A binder at this site has to satisfy several kinds of chemistry at once: strands whose backbones need hydrogen-bond partners, hydrophobic side chains that are costly to leave in water, and loops carrying both positive and negative charges. The target is a bacterial ABC transporter domain-containing protein, possibly just one domain of it.

Target sequence: MKDGVAHVPEGRQVFPAMTVRENLEMGAFVRRSAGEGIEEAVRRFPVLERFLDAPAGSLSGGQQQMLAVARGLMSKPRLLLLDEPTLGLAPLVVAEIGAIIRSLREEGVTVLLVEQNTALALDVSDRAYVLVEGRVELSGPSSELLASGEIRKAYMGI

Starting binder: GKARVEFEVDANDDGPSRVPLDLPEELASDPEIRAAIQAFVQRAALRALERGIALLVPLGQEDDQ

Co-folded model of the target and the binder:
């Protein structure tokens, strides 16, 4: 576990045969007390409380993604790297994850987010870099990127 | 405060693109953190090559005007 950095890769990578509690404890491996971290995780992600002793594989995909983020936060990182956290998830779950990302920002956690869901990415951010064909094609304030249609033009090659 | 750090993405033959990020000073000054961000940003560029588009979004900045 890298000091100060947590990486949440795409694909809801939980340990499915382990309980939710055990998954969270793995995120706190270098800490001496996982109990405080679990209370904080449940406060951030209340749905996890009722499933703490259930296998992580029994959770919905959205709940597994919330668990993966919660596990990453157990180390109290200074930097959280989120790799397409909403991929393949239903719109209501996407909105819930967006709210969590905004909450982390308000708590002072530095987050770098990679997303293909442009509406989510721009909604949670003040600025963005738009990568097309492996290059930065646009960047700027999220409100301007939302308003201009420039992302659609860059993606379409027009 | 914050410091601006330039990261590079190089996922095709047209030369590198720059990704300037404003980071808290304690993150910007840590070479292991810079290396982690560089790998993440480069992976985002490779993702955009594979899937056509990706947005890289830095969050957690408070903005004073």
């Amino acid at each position: 576990m890298k000091d100060g950095v947590a990486h949440v890769p795409e694909g809801r990578q939980v340990f499915p045969a382990m309980t939710v509690r055990e998954n969270l404890e793995m995120g706190a491996f270098v800490r001496r007390s996982a109990g405080e971290g679990i209370e904080e995780a449940v406060r951030r992600f209340p749905v996890l409380e009722r499933f703490l002793d259930a296998p992580a594989g029994s959770l919905s995909g959205g709940q597994q993604q919330m668990l993966a983020v919660a596990r990453g936060l157990m180390s109290k990182p200074r930097l959280l790297l989120l790799d397409e956290p909403t991929l393949g998830l239903a719109p209501l779950v996407v909105a819930e994850i967006g709210a969590i990302i905004r909450s982390l920002r308000e708590e002072g956690v530095t987050v770098l987010l990679v997303e293909q869901n442009t509406a989510l990415a721009l909604d949670v951010s003040d600025r963005a870099y738009v990568l097309v064909e492996g290059r930065v094609e646009l960047s700027g304030p999220s409100s301007e990127l939302l308003a201009s249609g420039e992302i659609r033009k860059a993606y379409m090659g027009i | 405060g914050k410091a601006r750090v330039e990261f590079e993405v190089d996922a095709n033959d047209d030369g590198p693109s720059r990704v300037p990020l404003d980071l808290p000073e304690e993150l910007a000054s840590d070479p292991e953190i810079r290396a982690a961000i560089q790998a993440f940003v480069q992976r985002a560029a490779l993702r955009a090559l594979e899937r056509g588009i990706a947005l890289l979004v830095p969050l957690g900045q408070e903005d004073d005007q």

All structures and binding effects here are predicted by computer, and none is measured. The starting binder pairs its third strand with target strands on both sides and lays its second helix against them. It serves as the first running best, and every mutation is made in the binder.

What happens with I to F at position 37 and Q to S at position 61?

Result: The modelled interface deteriorates, and the mutant is dropped. In the second helix, F37 keeps isoleucine's contact with target L79 and adds L112, while loop position 61 stays peripheral. Binder S17 loses its hydrogen bond and packing with target V136, which may outweigh the gain.

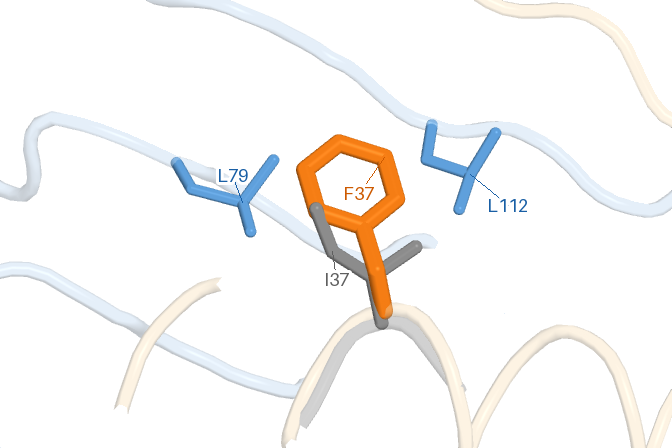
I to F at position 37, with the old side chain gray, the new one orange, and target L79 and L112 blue. Dashes in these pictures mark polar contacts in a single prediction; some don't hold up in repeat predictions, and the text doesn't count them.

What follows from A to V at position 54 and P to S at position 58, both in the third strand?

Result: The modelled interface improves, and both mutations are kept. V54 retains the backbone bond to target L131 and adds packing against V114 and L131. S58 trades proline's contact with target Y129 for backbone bonds to D126 and R127. Valine suits strands and serine supplies the backbone NH that proline lacks, so either could help.

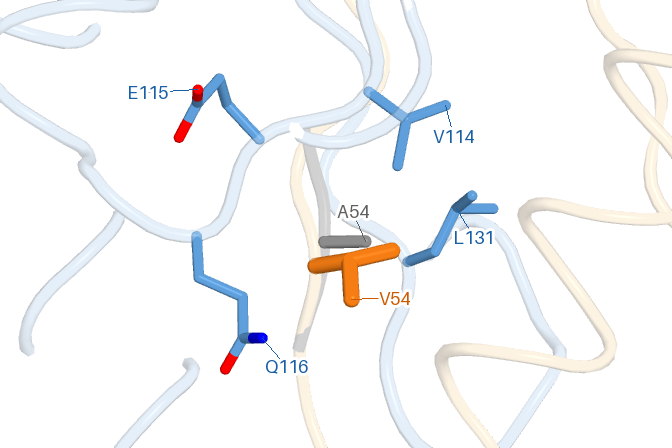
A to V at position 54, beside target V114 and L131.

How does the running best respond to E to D at position 26 and G to I at position 60?

Result: Its modelled interface improves, and both mutations carry forward. In the first helix, D26 forms a salt bridge with target R78, which glutamate only grazed. Loop residue I60 keeps a backbone bond to target D126, loses one to R105, and gains packing against T110. Either new contact may be responsible.

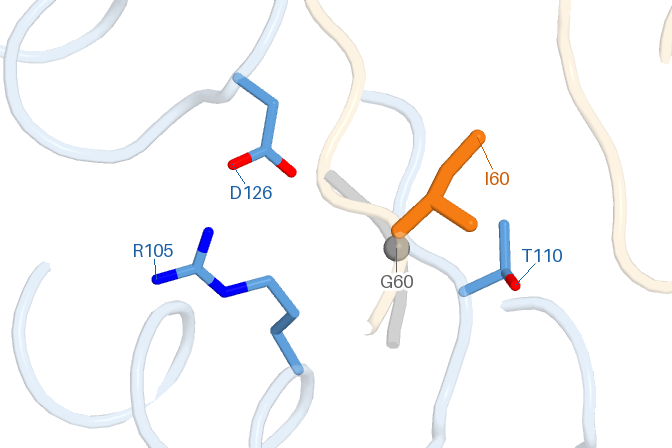
G to I at position 60, near target R105, T110 and D126.

What about L to N at position 27 with A to G at position 44?

Result: The modelled interface deteriorates sharply, so neither is kept. N27 gives up leucine's packing against target R78 and T110, and G44 loses target V114. Binder V54 also loses its packing. Glycine may leave a cavity and loosen the second helix, though asparagine could share the blame.

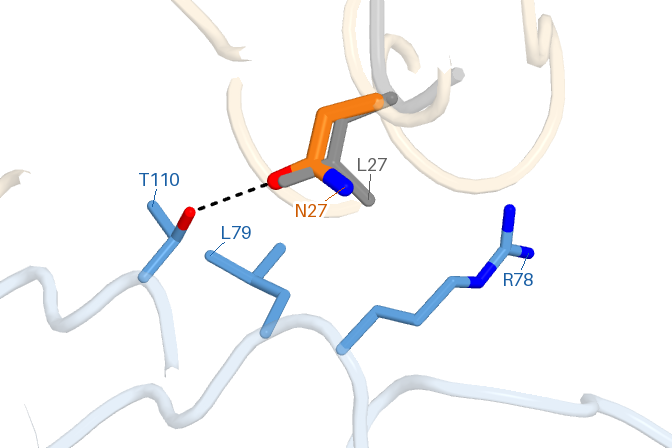
L to N at position 27, near target R78, L79 and T110.

How does a mutant with R to K at position 51 and V to K at position 57 fare?

Result: The modelled interface holds about steady, and the running best stands. Late in the second helix, K51 loses arginine's salt bridges to target E10 and E84. K57 preserves most of valine's packing and gains a salt bridge to target E115, perhaps offsetting that loss.

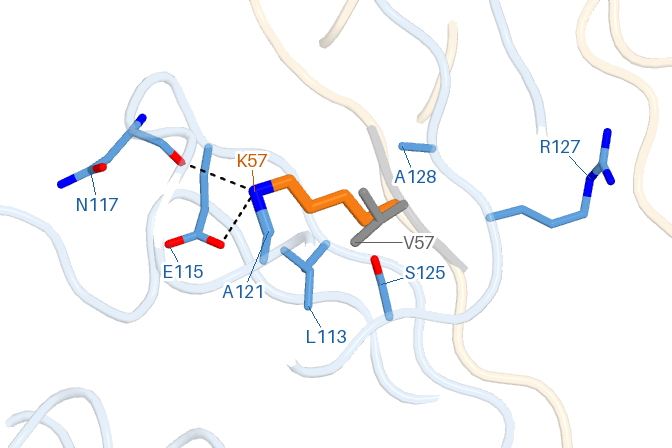
V to K at position 57, among target L113, E115, A121 and S125.

What is the effect of A to P at position 11 and L to I at position 49?

Result: Little changes in the modelled interface, and neither is adopted. P11 loses alanine's contact with target G134, while helical I49 adds G134 to its contact with E133. Binder loop residues N12 and D14 also shed contacts, at little apparent net cost.

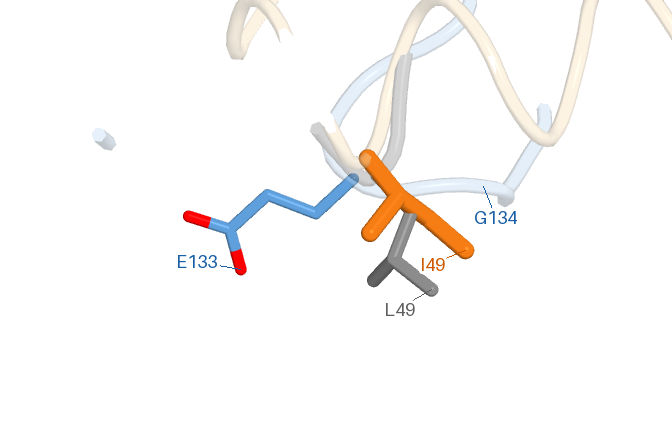
L to I at position 49, beside target E133 and G134.

What comes of F to W at position 40 and V to L at position 54?

Result: The modelled interface is about as good as before, so the running best stays. W40 keeps much of phenylalanine's hydrophobic seat, losing target H7 and L82 but hydrogen-bonding to D83. L54 exchanges packing against target L131 for E84 and E115. This region seems able to accommodate the larger pair.

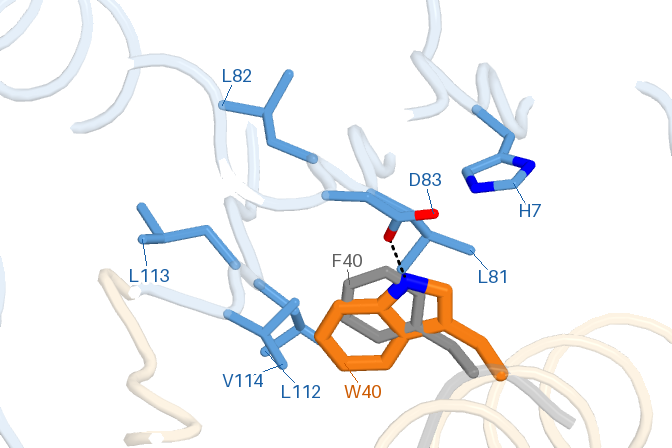
F to W at position 40, among target L81, D83, L112 and V114.

What do R to S at position 47 and Q to A at position 61 do?

Result: They leave the modelled interface roughly level and are not retained. Serine cannot reproduce arginine's salt bridges to target D83 and E84. A61 loses a hydrogen bond to target E106 but settles against V109 and T110, with a backbone bond to T110 that may compensate.

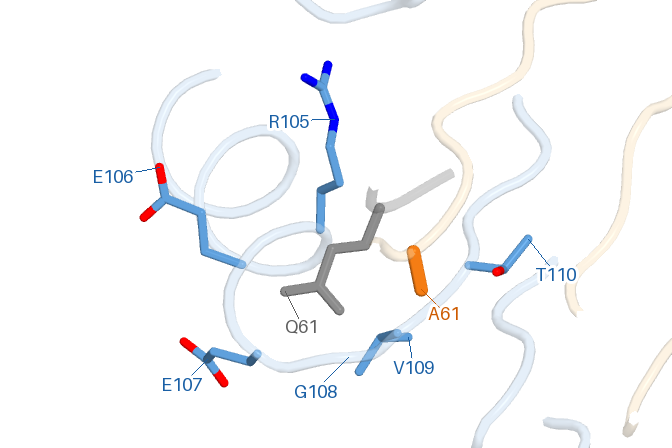
Q to A at position 61, near target E106, G108, V109 and T110.

Where do R to H at position 47 and L to F at position 55 lead?

Result: The modelled interface deteriorates, and both are discarded. H47 offers a hydrogen bond to target E84 in place of the salt bridges. F55 keeps leucine's contacts and reaches target I151. Since the previous mutant tolerates losing those bridges, the rigid ring at 55 is a plausible but unproven cause.

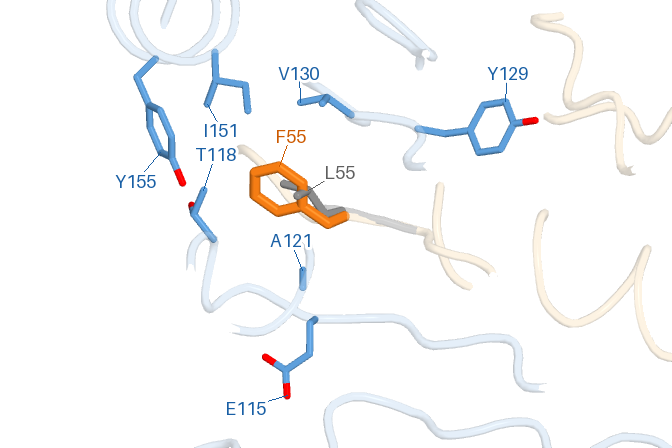
L to F at position 55, among target T118, A121, V130 and I151.

How do L to W at position 21 and L to T at position 27 compare with the running best?

Result: The modelled interface is essentially unchanged, and neither carries forward. In the second strand, W21 covers target L112 and Y129 as leucine does. T27 loses packing against target R78 and T110, which hints that G44 drives the earlier sharp decline.

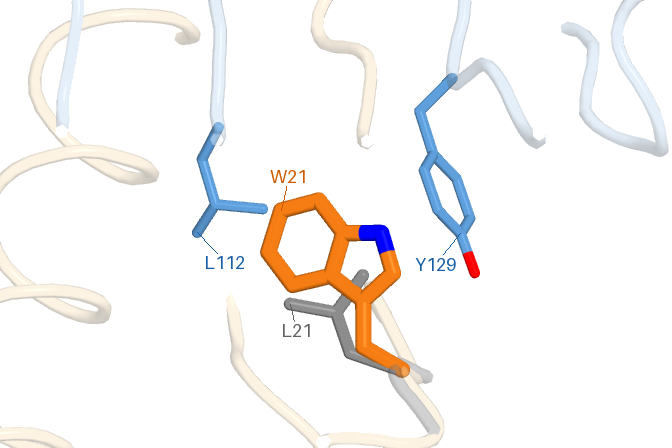
L to W at position 21, beside target L112 and Y129.

What if A to Y at position 48 accompanies V to M at position 57?

Result: This mutant's modelled interface deteriorates, and it is set aside. Y48 contacts target E133 instead of L131. M57 switches its backbone pairing from target L113 to Y129 and its packing to L112, V114 and Y129. That suggests a displaced third strand, which either larger side chain might cause.

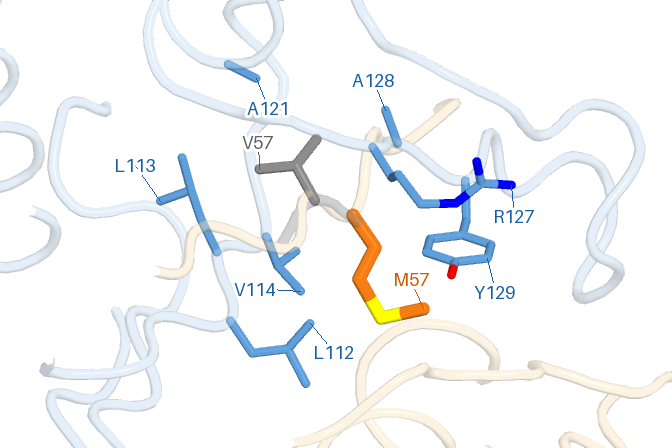
V to M at position 57, with target L112, L113, V114 and Y129.

What is the outcome of L to M at position 56 and L to K at position 59?

Result: The modelled interface deteriorates, leaving the running best in place. M56 keeps target Y129 and adds V114, which binder A44 and V54 stop touching. K59 loses leucine's packing with target I101, V111, V124 and S125. It gains a salt bridge to target D126 but sits near positively charged R105, where repulsion may cancel the benefit.

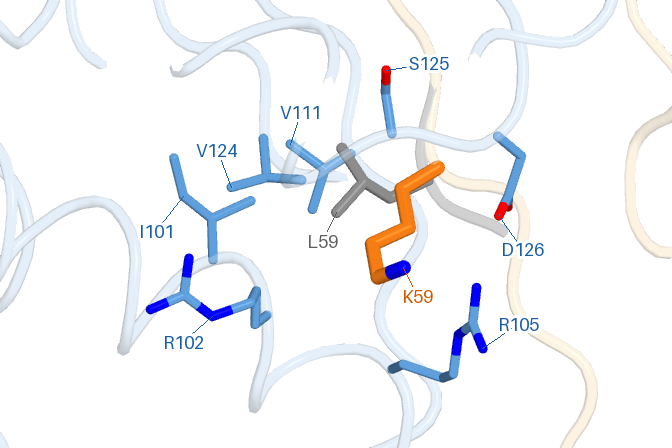
L to K at position 59, near target I101, R105, V111 and D126.

How does A to F at position 44 combine with R to K at position 51?

Result: With this pair the modelled interface deteriorates, so neither stays. F44 reaches target L131 as well as V114, but binder F40, A45 and V54 each lose packing. K51 again loses the salt bridges. Because an earlier mutant tolerates K51, crowding by the ring seems the likelier cause.

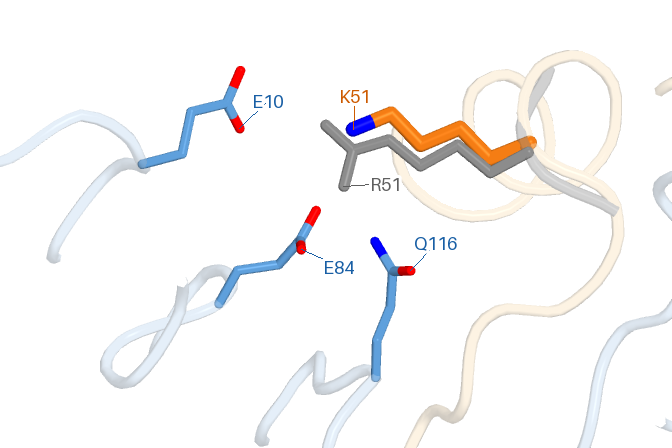
R to K at position 51, near target E10, E84 and Q116.

What happens with D to S at position 14 and L to M at position 55?

Result: No clear change appears in the modelled interface, and the running best remains. S14 preserves aspartate's backbone bond and packing with target R135. M55 keeps target T118, A121 and L122 and swaps V130 for A128 and I151, suggesting that a flexible hydrophobic chain can stand in for leucine.

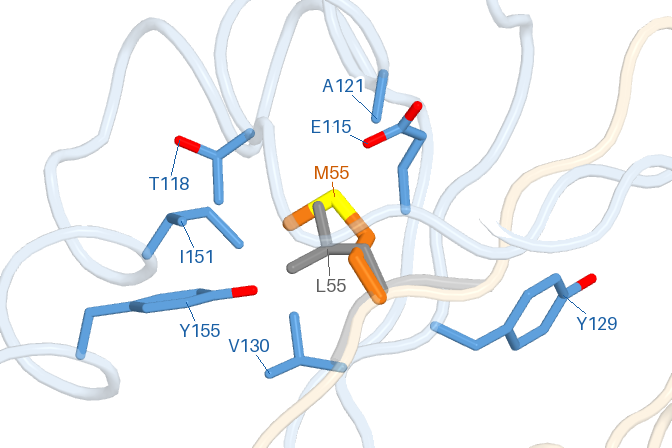
L to M at position 55, among target T118, A121, V130 and I151.

What about L to M at position 27 with L to W at position 55?

Result: The modelled interface deteriorates, and the pair is rejected. M27 keeps leucine's partners. W55 keeps its own and adds target A128, Y129 and I151, plus a hydrogen bond to T118. The contacts do not explain the decline, although it echoes the mutant carrying F55.

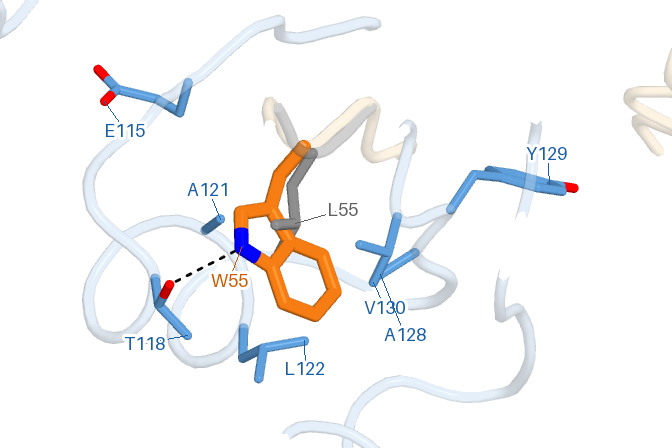
L to W at position 55, among target T118, A121, L122, A128 and Y129.

What follows from A to S at position 48 and L to S at position 59?

Result: The modelled interface improves, and this mutant becomes the running best. S48 keeps alanine's packing against target L131 and hydrogen-bonds to the G134 backbone. S59 surrenders leucine's packing but stays paired with target V111, bonds to the V124 backbone, and reaches D126 through its own backbone. Small hydroxyl side chains plausibly suit these backbone groups, though their contributions cannot be separated.

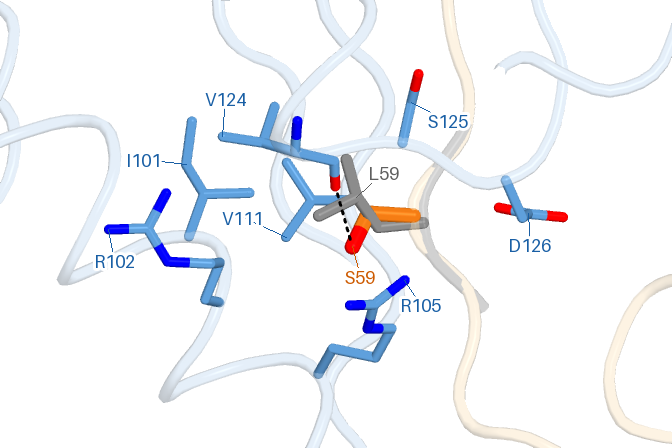
L to S at position 59, near target V111, V124 and D126.

This mutant is the best design overall, carrying D26, S48, V54, S58, S59 and I60. Its modelled interface improves greatly on the start and is predicted with confidence.

Final binder: GKARVEFEVDANDDGPSRVPLDLPEDLASDPEIRAAIQAFVQRAALRSLERGIVLLVSSIQEDDQ

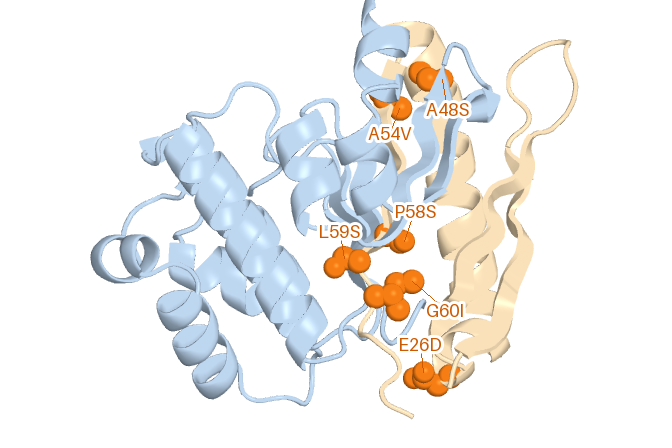
The whole final complex, with the target pale blue, the binder pale orange and the mutated side chains as orange spheres.

The predictions favor a binder whose strand at positions 54 to 59 pairs with target V111, L113 and E115 on one side and D126, R127, Y129 and L131 on the other. Moderately sized aliphatic side chains suit binder positions 54 to 57, and serines suit 58 and 59. In the second helix, an aromatic residue at 40 covers the patch around target L81, L112 and V114, while alanine at 44 and serine at 48 fit close to the target's strands. At the rim, binder D26 pairs with target R78 and binder I60 rests on target T110. Binder R47 and R51 meet the target's acidic loop, although their salt bridges appear replaceable.

Because the mutations come in pairs, these preferences are inferences. The predictions argue against rings at binder positions 37, 44, 48 and 55, glycine at 44, a positive charge at 59, and changes that shift the strand pairing. They favor side chains sized to their space and satisfied backbone groups over added bulk.